User: The target is peptidase inhibitor I78 from Novosphingobium, or possibly one domain of it, and the binder is an 85-residue minibinder.

Target: MRFCLGAAALALLPLGGVRAEAPAPDTCQLSLTARFIGAMAVDQVRRTVQQIARDHPVRWIALGQAITLDANPQRLNVILDENGRIAAIRCG

Starting design: GEAEKQAMLKEYQKILGKQIKSMVEQDVTEKEFMKILAAWVKAQFAQVKSLPEDEKQAALEIVLDLHVFSQKTFERLAAAHKAAQ

Modelled complex:
Amino acid sequence: MRFCLGAAALALLPLGGVRAEAPAPDTCQLSLTARFIGAMAVDQVRRTVQQIARDHPVRWIALGQAITLDANPQRLNVILDENGRIAAIRCG
Amino acid sequence: GEAEKQAMLKEYQKILGKQIKSMVEQDVTEKEFMKILAAWVKAQFAQVKSLPEDEKQAALEIVLDLHVFSQKTFERLAAAHKAAQ
């Protein structure tokens, strides 16, 4: 039986149906960098995001990259999609 | 909203936790697991791209949190499994 794969895969999970509401507190000043969502994360963009973030540490997270398990509300997590574009920025 | 996001996250953690436990019991290695997780994250991001704009932020946060949860869960269960050998 060539289709017995359940133990070697993670379920695809529906993500729809949760709408945005009033913004949560912005502990890492996401508003300063939000305009870069959608941009290619080339060197100039990375330097600009770092400069605008000022004292907030920036962590660049590629798809499937192992990440540190600590939490830091002051840190910007800049999440890249499969094409290297900035998909999201969140505190943590 | 936030309550709905947290409820979805909690439910999905239960589903993924069971699957990760099964993988550990079948001796899936950390290297193999990280490949599986990378493929899963890619698939979830593709789904997020197709969502209505006002749902994308919550979906992205869920994927990131489940990514961290899955990595942590695998490491914890793999260590426990090795210790029981």

How does the binder sit on the target?

Reply: The predictions give this helical binder no reliable placement. All structures and effects on binding here are computed from modelled interfaces, not measured.

User: Q44→M, in the binder's second helix, would impair recognition of the target. True?

Reply: Not true; predicted recognition stays steady. Neither glutamine nor the more hydrophobic methionine yields a definite placement, so the starting design stays.

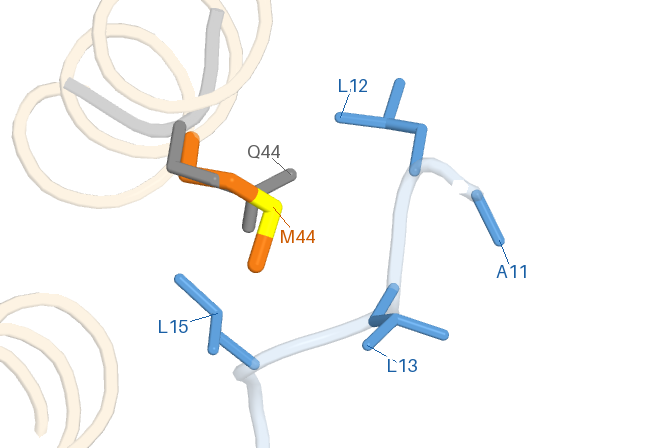
Q44→M near target A11, L12, L13 and L15, with the old side chain gray, the new one orange and target residues blue. These views use one predicted model apiece and draw its polar contacts as dashes; the description keeps to bonds found in a majority of the models.

User: Could D54→E, in the third helix, give the binder a tighter hold?

Reply: No, the predicted hold stays similar. Glutamate extends the same negative charge a little farther, and the placement remains uncertain.

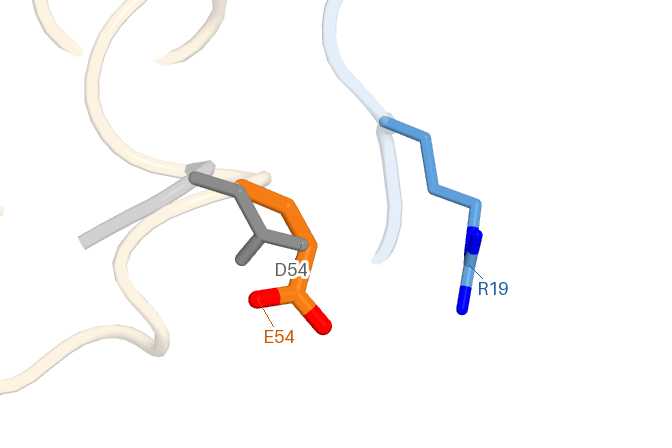
D54→E beside target R19.

User: Is K72→L, in the same helix, harmful or helpful?

Reply: Neither, by the prediction. Trading a positive charge for a hydrophobic side chain still leaves no dependable contacts to interpret.

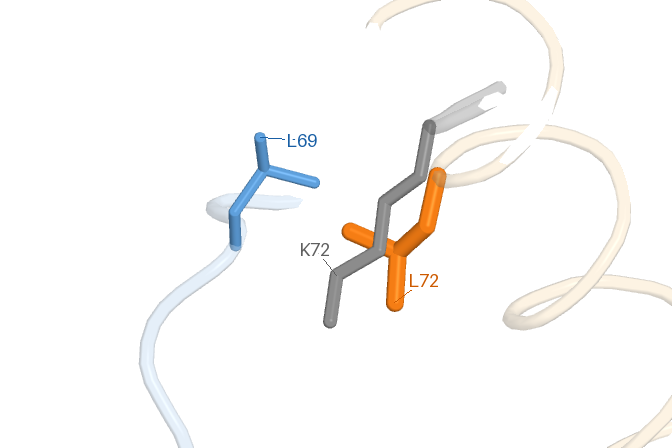
K72→L with target L69.

User: Does L37→V, in the second helix, leave the target bound more firmly?

Reply: No, predicted binding is about the same. The smaller hydrophobic side chain leaves the docking unresolved.

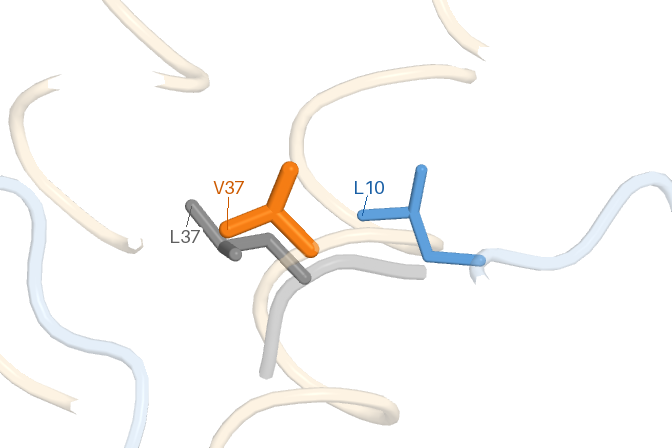
L37→V near target L10.

User: H67→L, in the third helix, would impair recognition. True?

Reply: Not true; recognition is predicted to improve greatly. The binder now takes a defined position, with its L67 against F36 and T48 on the target's helices. Leucine probably suits that aromatic ring and threonine methyl group better than polar histidine does. This mutant becomes the best design so far, and the substitution carries forward.

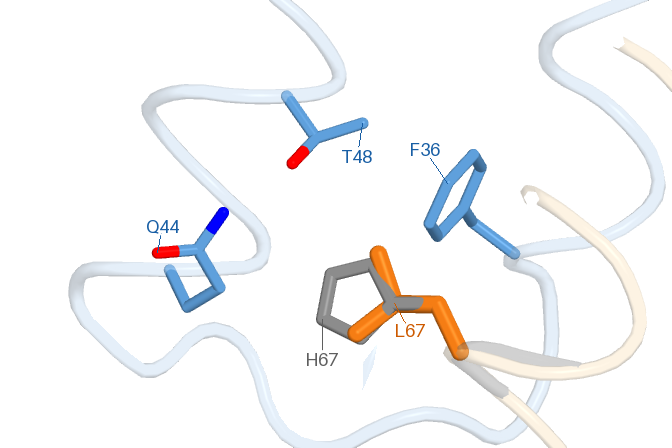
H67→L with target F36, Q44 and T48, the old binder laid onto the new pose.

User: Could L60→W, in the third helix, tighten the hold?

Reply: No, a far looser hold is predicted. Binder L60 rests against target L32, whereas the tryptophan mutant cannot be placed reliably. The double ring may be too bulky here.

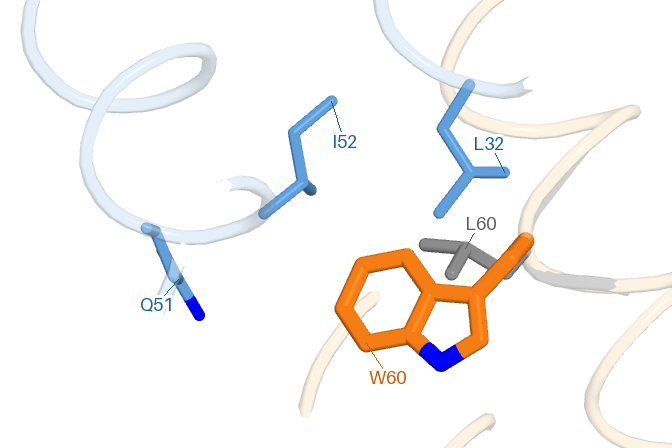
L60→W laid onto the earlier pose, with target L32, Q51 and I52.

User: Is the neighbouring E61→Y harmful or helpful?

Reply: Very harmful, the prediction suggests. Binder E61 lies against target R35, and with tyrosine the docking becomes uncertain. An acidic side chain plausibly suits the positive arginine better than a large neutral ring.

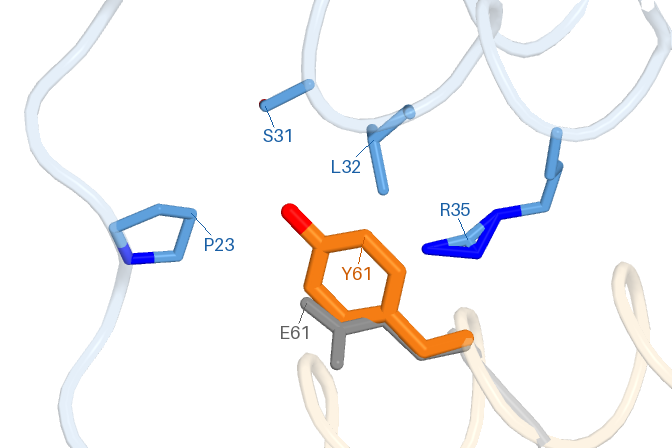
E61→Y laid onto the earlier pose, with target P23, S31, L32 and R35.

User: I'm curious whether L64→F binds the target more firmly than the best design so far.

Reply: No, far less firmly, as modelled. From the third helix, binder L64 nestles among target L32, R35, F36 and I52. With phenylalanine the defined placement disappears, perhaps because the rigid ring crowds this pocket.

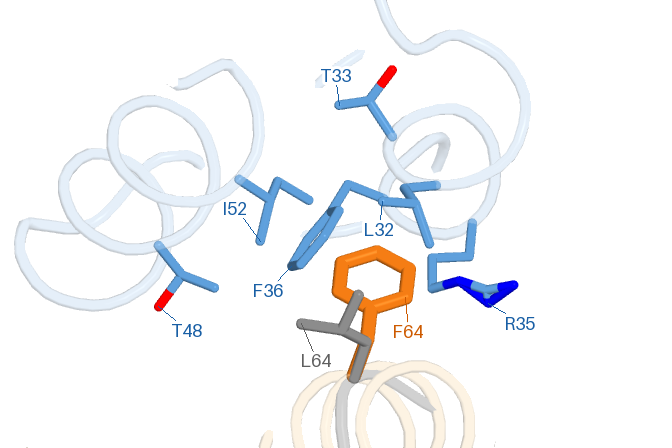
L64→F laid onto the earlier pose, with target L32, R35, F36 and I52.

User: L64→T would impair recognition. True?

Reply: True, predicted recognition is severely impaired, again without a dependable placement. Threonine is small and polar, and probably cannot fill leucine's pocket. Together with phenylalanine, it suggests that both shape and hydrophobicity matter here.

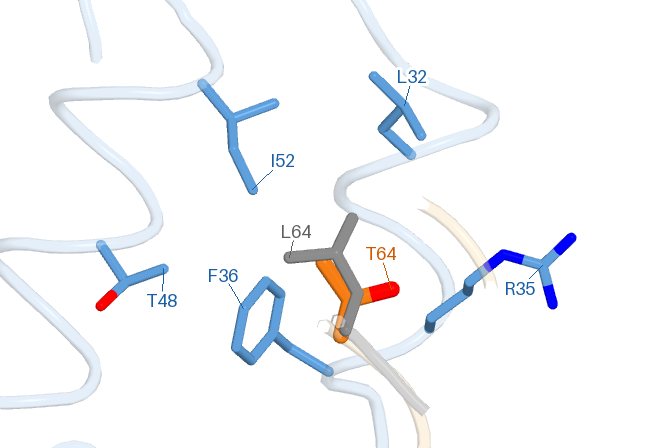
L64→T among target L32, R35, F36, T48 and I52.

User: Could L60→V give a tighter hold?

Reply: No, the expected hold is looser. Valine still reaches target L32, but elsewhere binder M8 loses target L15 and binder F45 loses target Q51. The setback is milder than with tryptophan, and leucine seems the best-fitting size of the three.

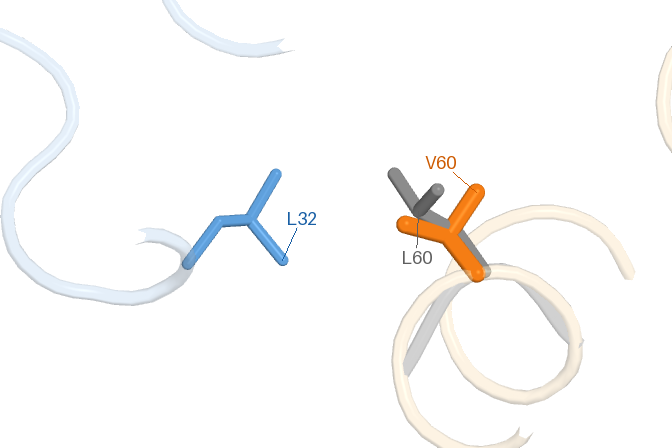
L60→V beside target L32.

User: Is A59→T, in the third helix, harmful or helpful?

Reply: Strongly harmful, as computed. Both side chains touch L15 in the target's loop, but the surroundings rearrange. Binder E4, M8 and Q47 lose packing against target V18, L15 and P14 respectively, while binder K5, F45 and A58 gain contacts. Branched threonine may take up room the loop needs.

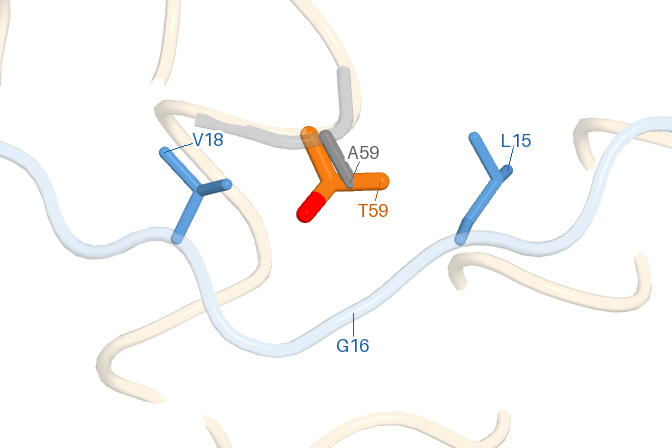
A59→T with target L15, G16 and V18.

User: Does E75→R, farther along that helix, leave the target more firmly bound?

Reply: No, predicted binding is much weaker. Binder E75 forms a salt bridge with target R85, and the mutant has no settled position. Reversing the charge likely turns attraction into repulsion.

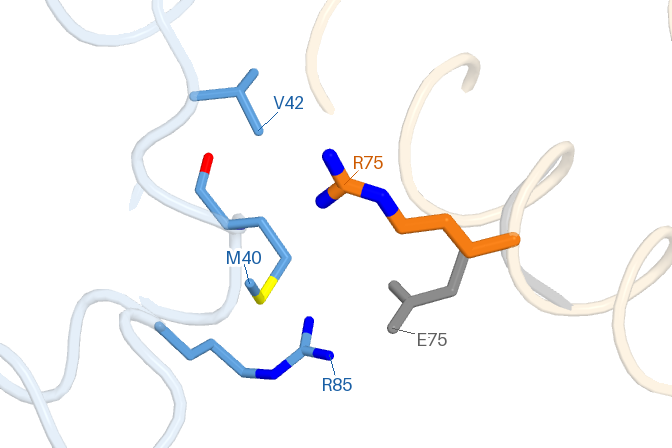
E75→R laid onto the earlier pose, with target M40, V42 and R85.

User: A43→G, in the second helix, would impair recognition. True?

Reply: Not true; predicted recognition improves. Alanine and glycine both only graze target L12. Elsewhere, binder M34 gains contact with target V42, and binder D54 loses a backbone hydrogen bond to target A20. These contacts don't clearly explain the gain. The substitution joins H67→L in the best design so far.

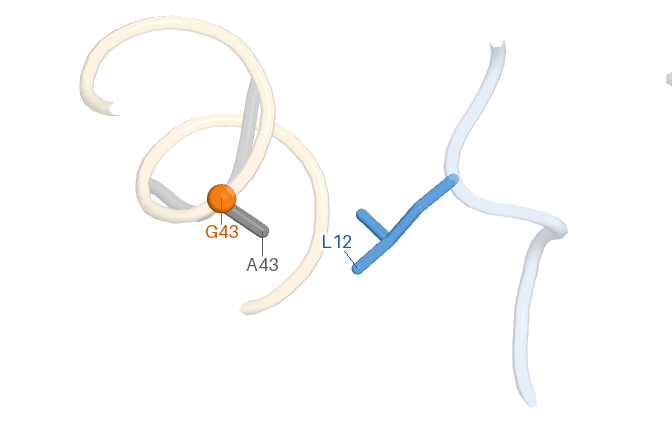
A43→G beside target L12.

User: Could V41→T, also in the second helix, tighten the hold?

Reply: No, the modelled hold is far looser. Binder V41 sits against target Q44, which threonine only brushes. Binder I20 and M34 lose target L10 and V42 respectively, though binder Q71 gains a hydrogen bond to the backbone of target M40. Threonine swaps a methyl for a hydroxyl, so the position probably prefers a nonpolar side chain.

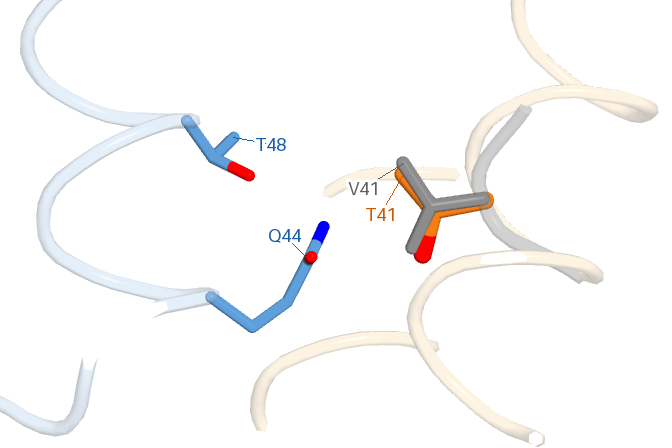
V41→T with target Q44 and T48.

User: Is D65→L, in the third helix, harmful or helpful?

Reply: Very harmful, according to the prediction. Binder D65 lies against target R35 and forms a salt bridge with it. Leucine cannot pair with that charge, which may be why the docking becomes uncertain.

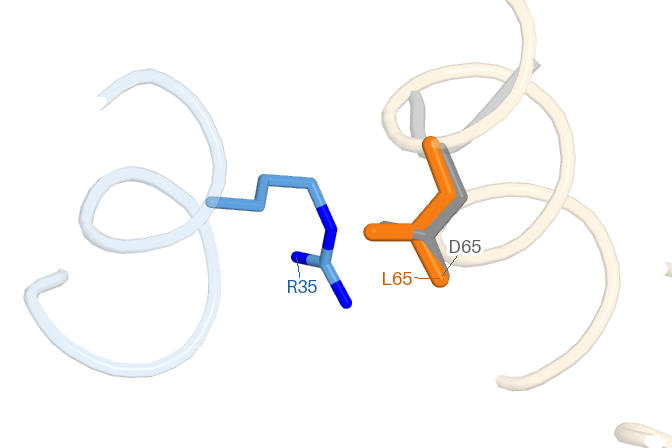
D65→L laid onto the earlier pose, with target R35.

User: With A43→G now in place, does L64→F bind the target more firmly?

Reply: No, it is again predicted to bind far less firmly. Leucine's fit among target L32, R35, F36 and I52 gives way to an unresolved placement, so the glycine does not appear to make room for the ring.

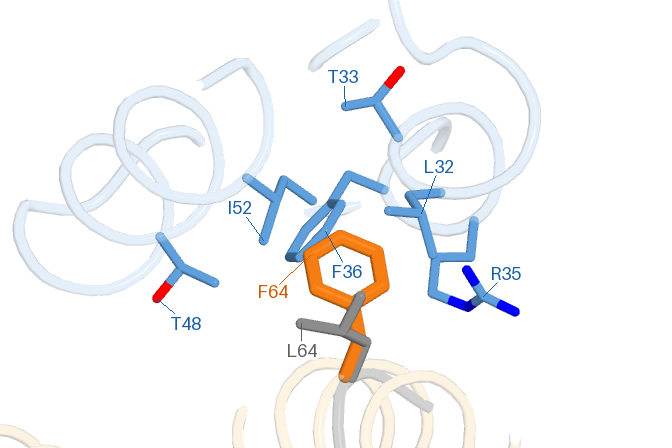
L64→F laid onto the preceding design's pose, with target L32, R35, F36 and I52.

User: L16→F, in the first helix, would impair recognition. True?

Reply: Not true; computed recognition stays steady. Phenylalanine keeps leucine's contacts with target L10 and L13 and adds target A11. Binder D54, E55 and E61 gain contacts, but binder I15, Q19 and I20 lose packing along the target's loop. The changes may cancel out, and leucine stays.

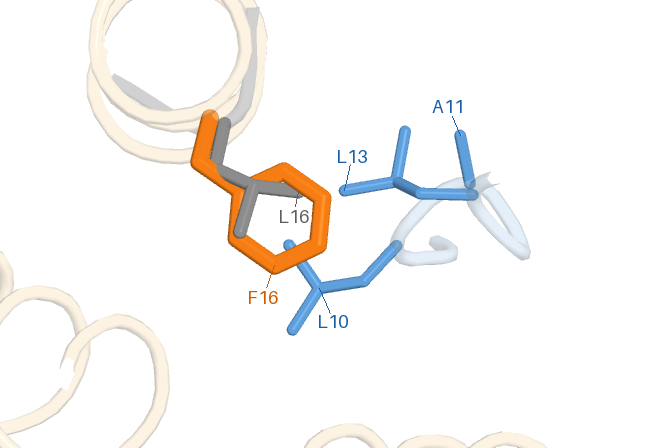
L16→F with target L10, A11 and L13.

User: Could Q71→L, in the third helix, give a tighter hold?

Reply: Yes, a tighter hold is predicted. Glutamine skims target A39, M40 and V42, while leucine lightly touches target V42 and V45. Binder D54 and E61 gain backbone hydrogen bonds with target A20 and R35 respectively, and binder K72 loses target G38. Leucine may suit the valines better, though such light contact makes that explanation tentative. This mutant becomes the best design so far.

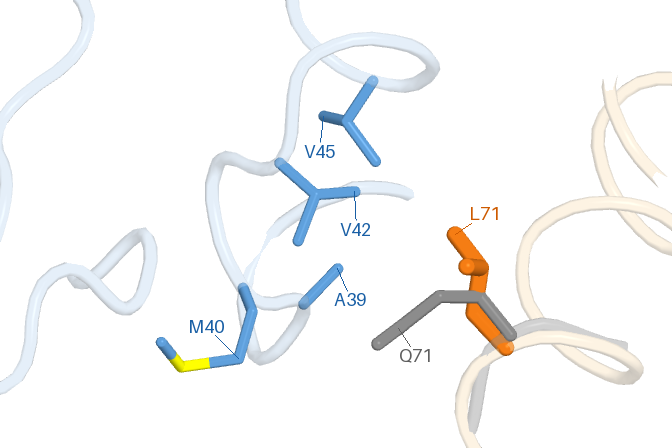
Q71→L with target A39, M40, V42 and V45.

User: Is V41→L harmful or helpful?

Reply: Neither, as modelled. Leucine meets target Q44 as valine does. Binder K72 regains target G38, while binder Q44 loses target L15. Compared with threonine, this suggests that nonpolar character matters more here than exact size. Valine stays.

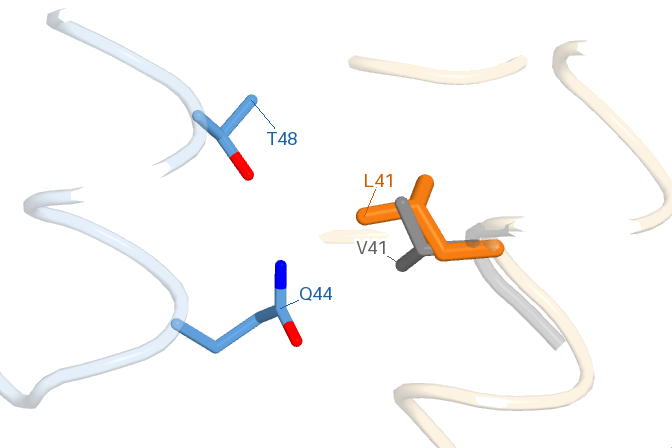
V41→L with target Q44 and T48.

User: Which design is best overall?

Reply: The one carrying A43→G/H67→L/Q71→L. It is predicted to bind far better than the start, with a confidently modelled interface.

Final design: GEAEKQAMLKEYQKILGKQIKSMVEQDVTEKEFMKILAAWVKGQFAQVKSLPEDEKQAALEIVLDLLVFSLKTFERLAAAHKAAQ

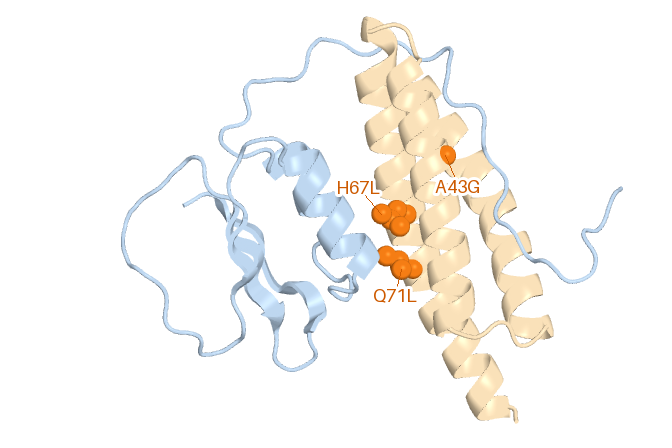
The final complex, with the target pale blue, the binder pale orange and side chains that differ from the start as orange spheres.

User: What does this target want from a binder?

Reply: The predictions favor medium-sized hydrophobic side chains against the target's helical patch of L32, F36, T48 and I52, supplied by binder L60, L64 and L67. Around that patch they favor acidic residues, with binder E61 and D65 at target R35 and binder E75 at target R85.

The target's loop from A8 to A20 forms the other main surface. In the model, binder M8, Y12, L16, M23, I36 and W40 cover its hydrophobic residues, while binder Q19, Q44 and Q47 hydrogen-bond to its backbone, though most of these positions are untested. The predictions also favor a binder with small alanine at 59, nonpolar valine or leucine at 41 and, for less clear reasons, glycine at 43 and leucine at 71.

They disfavor aromatic bulk or shorter side chains at binder positions 60 and 64, threonine at 41 or 59, and giving up the negative charge at 61, 65 or 75.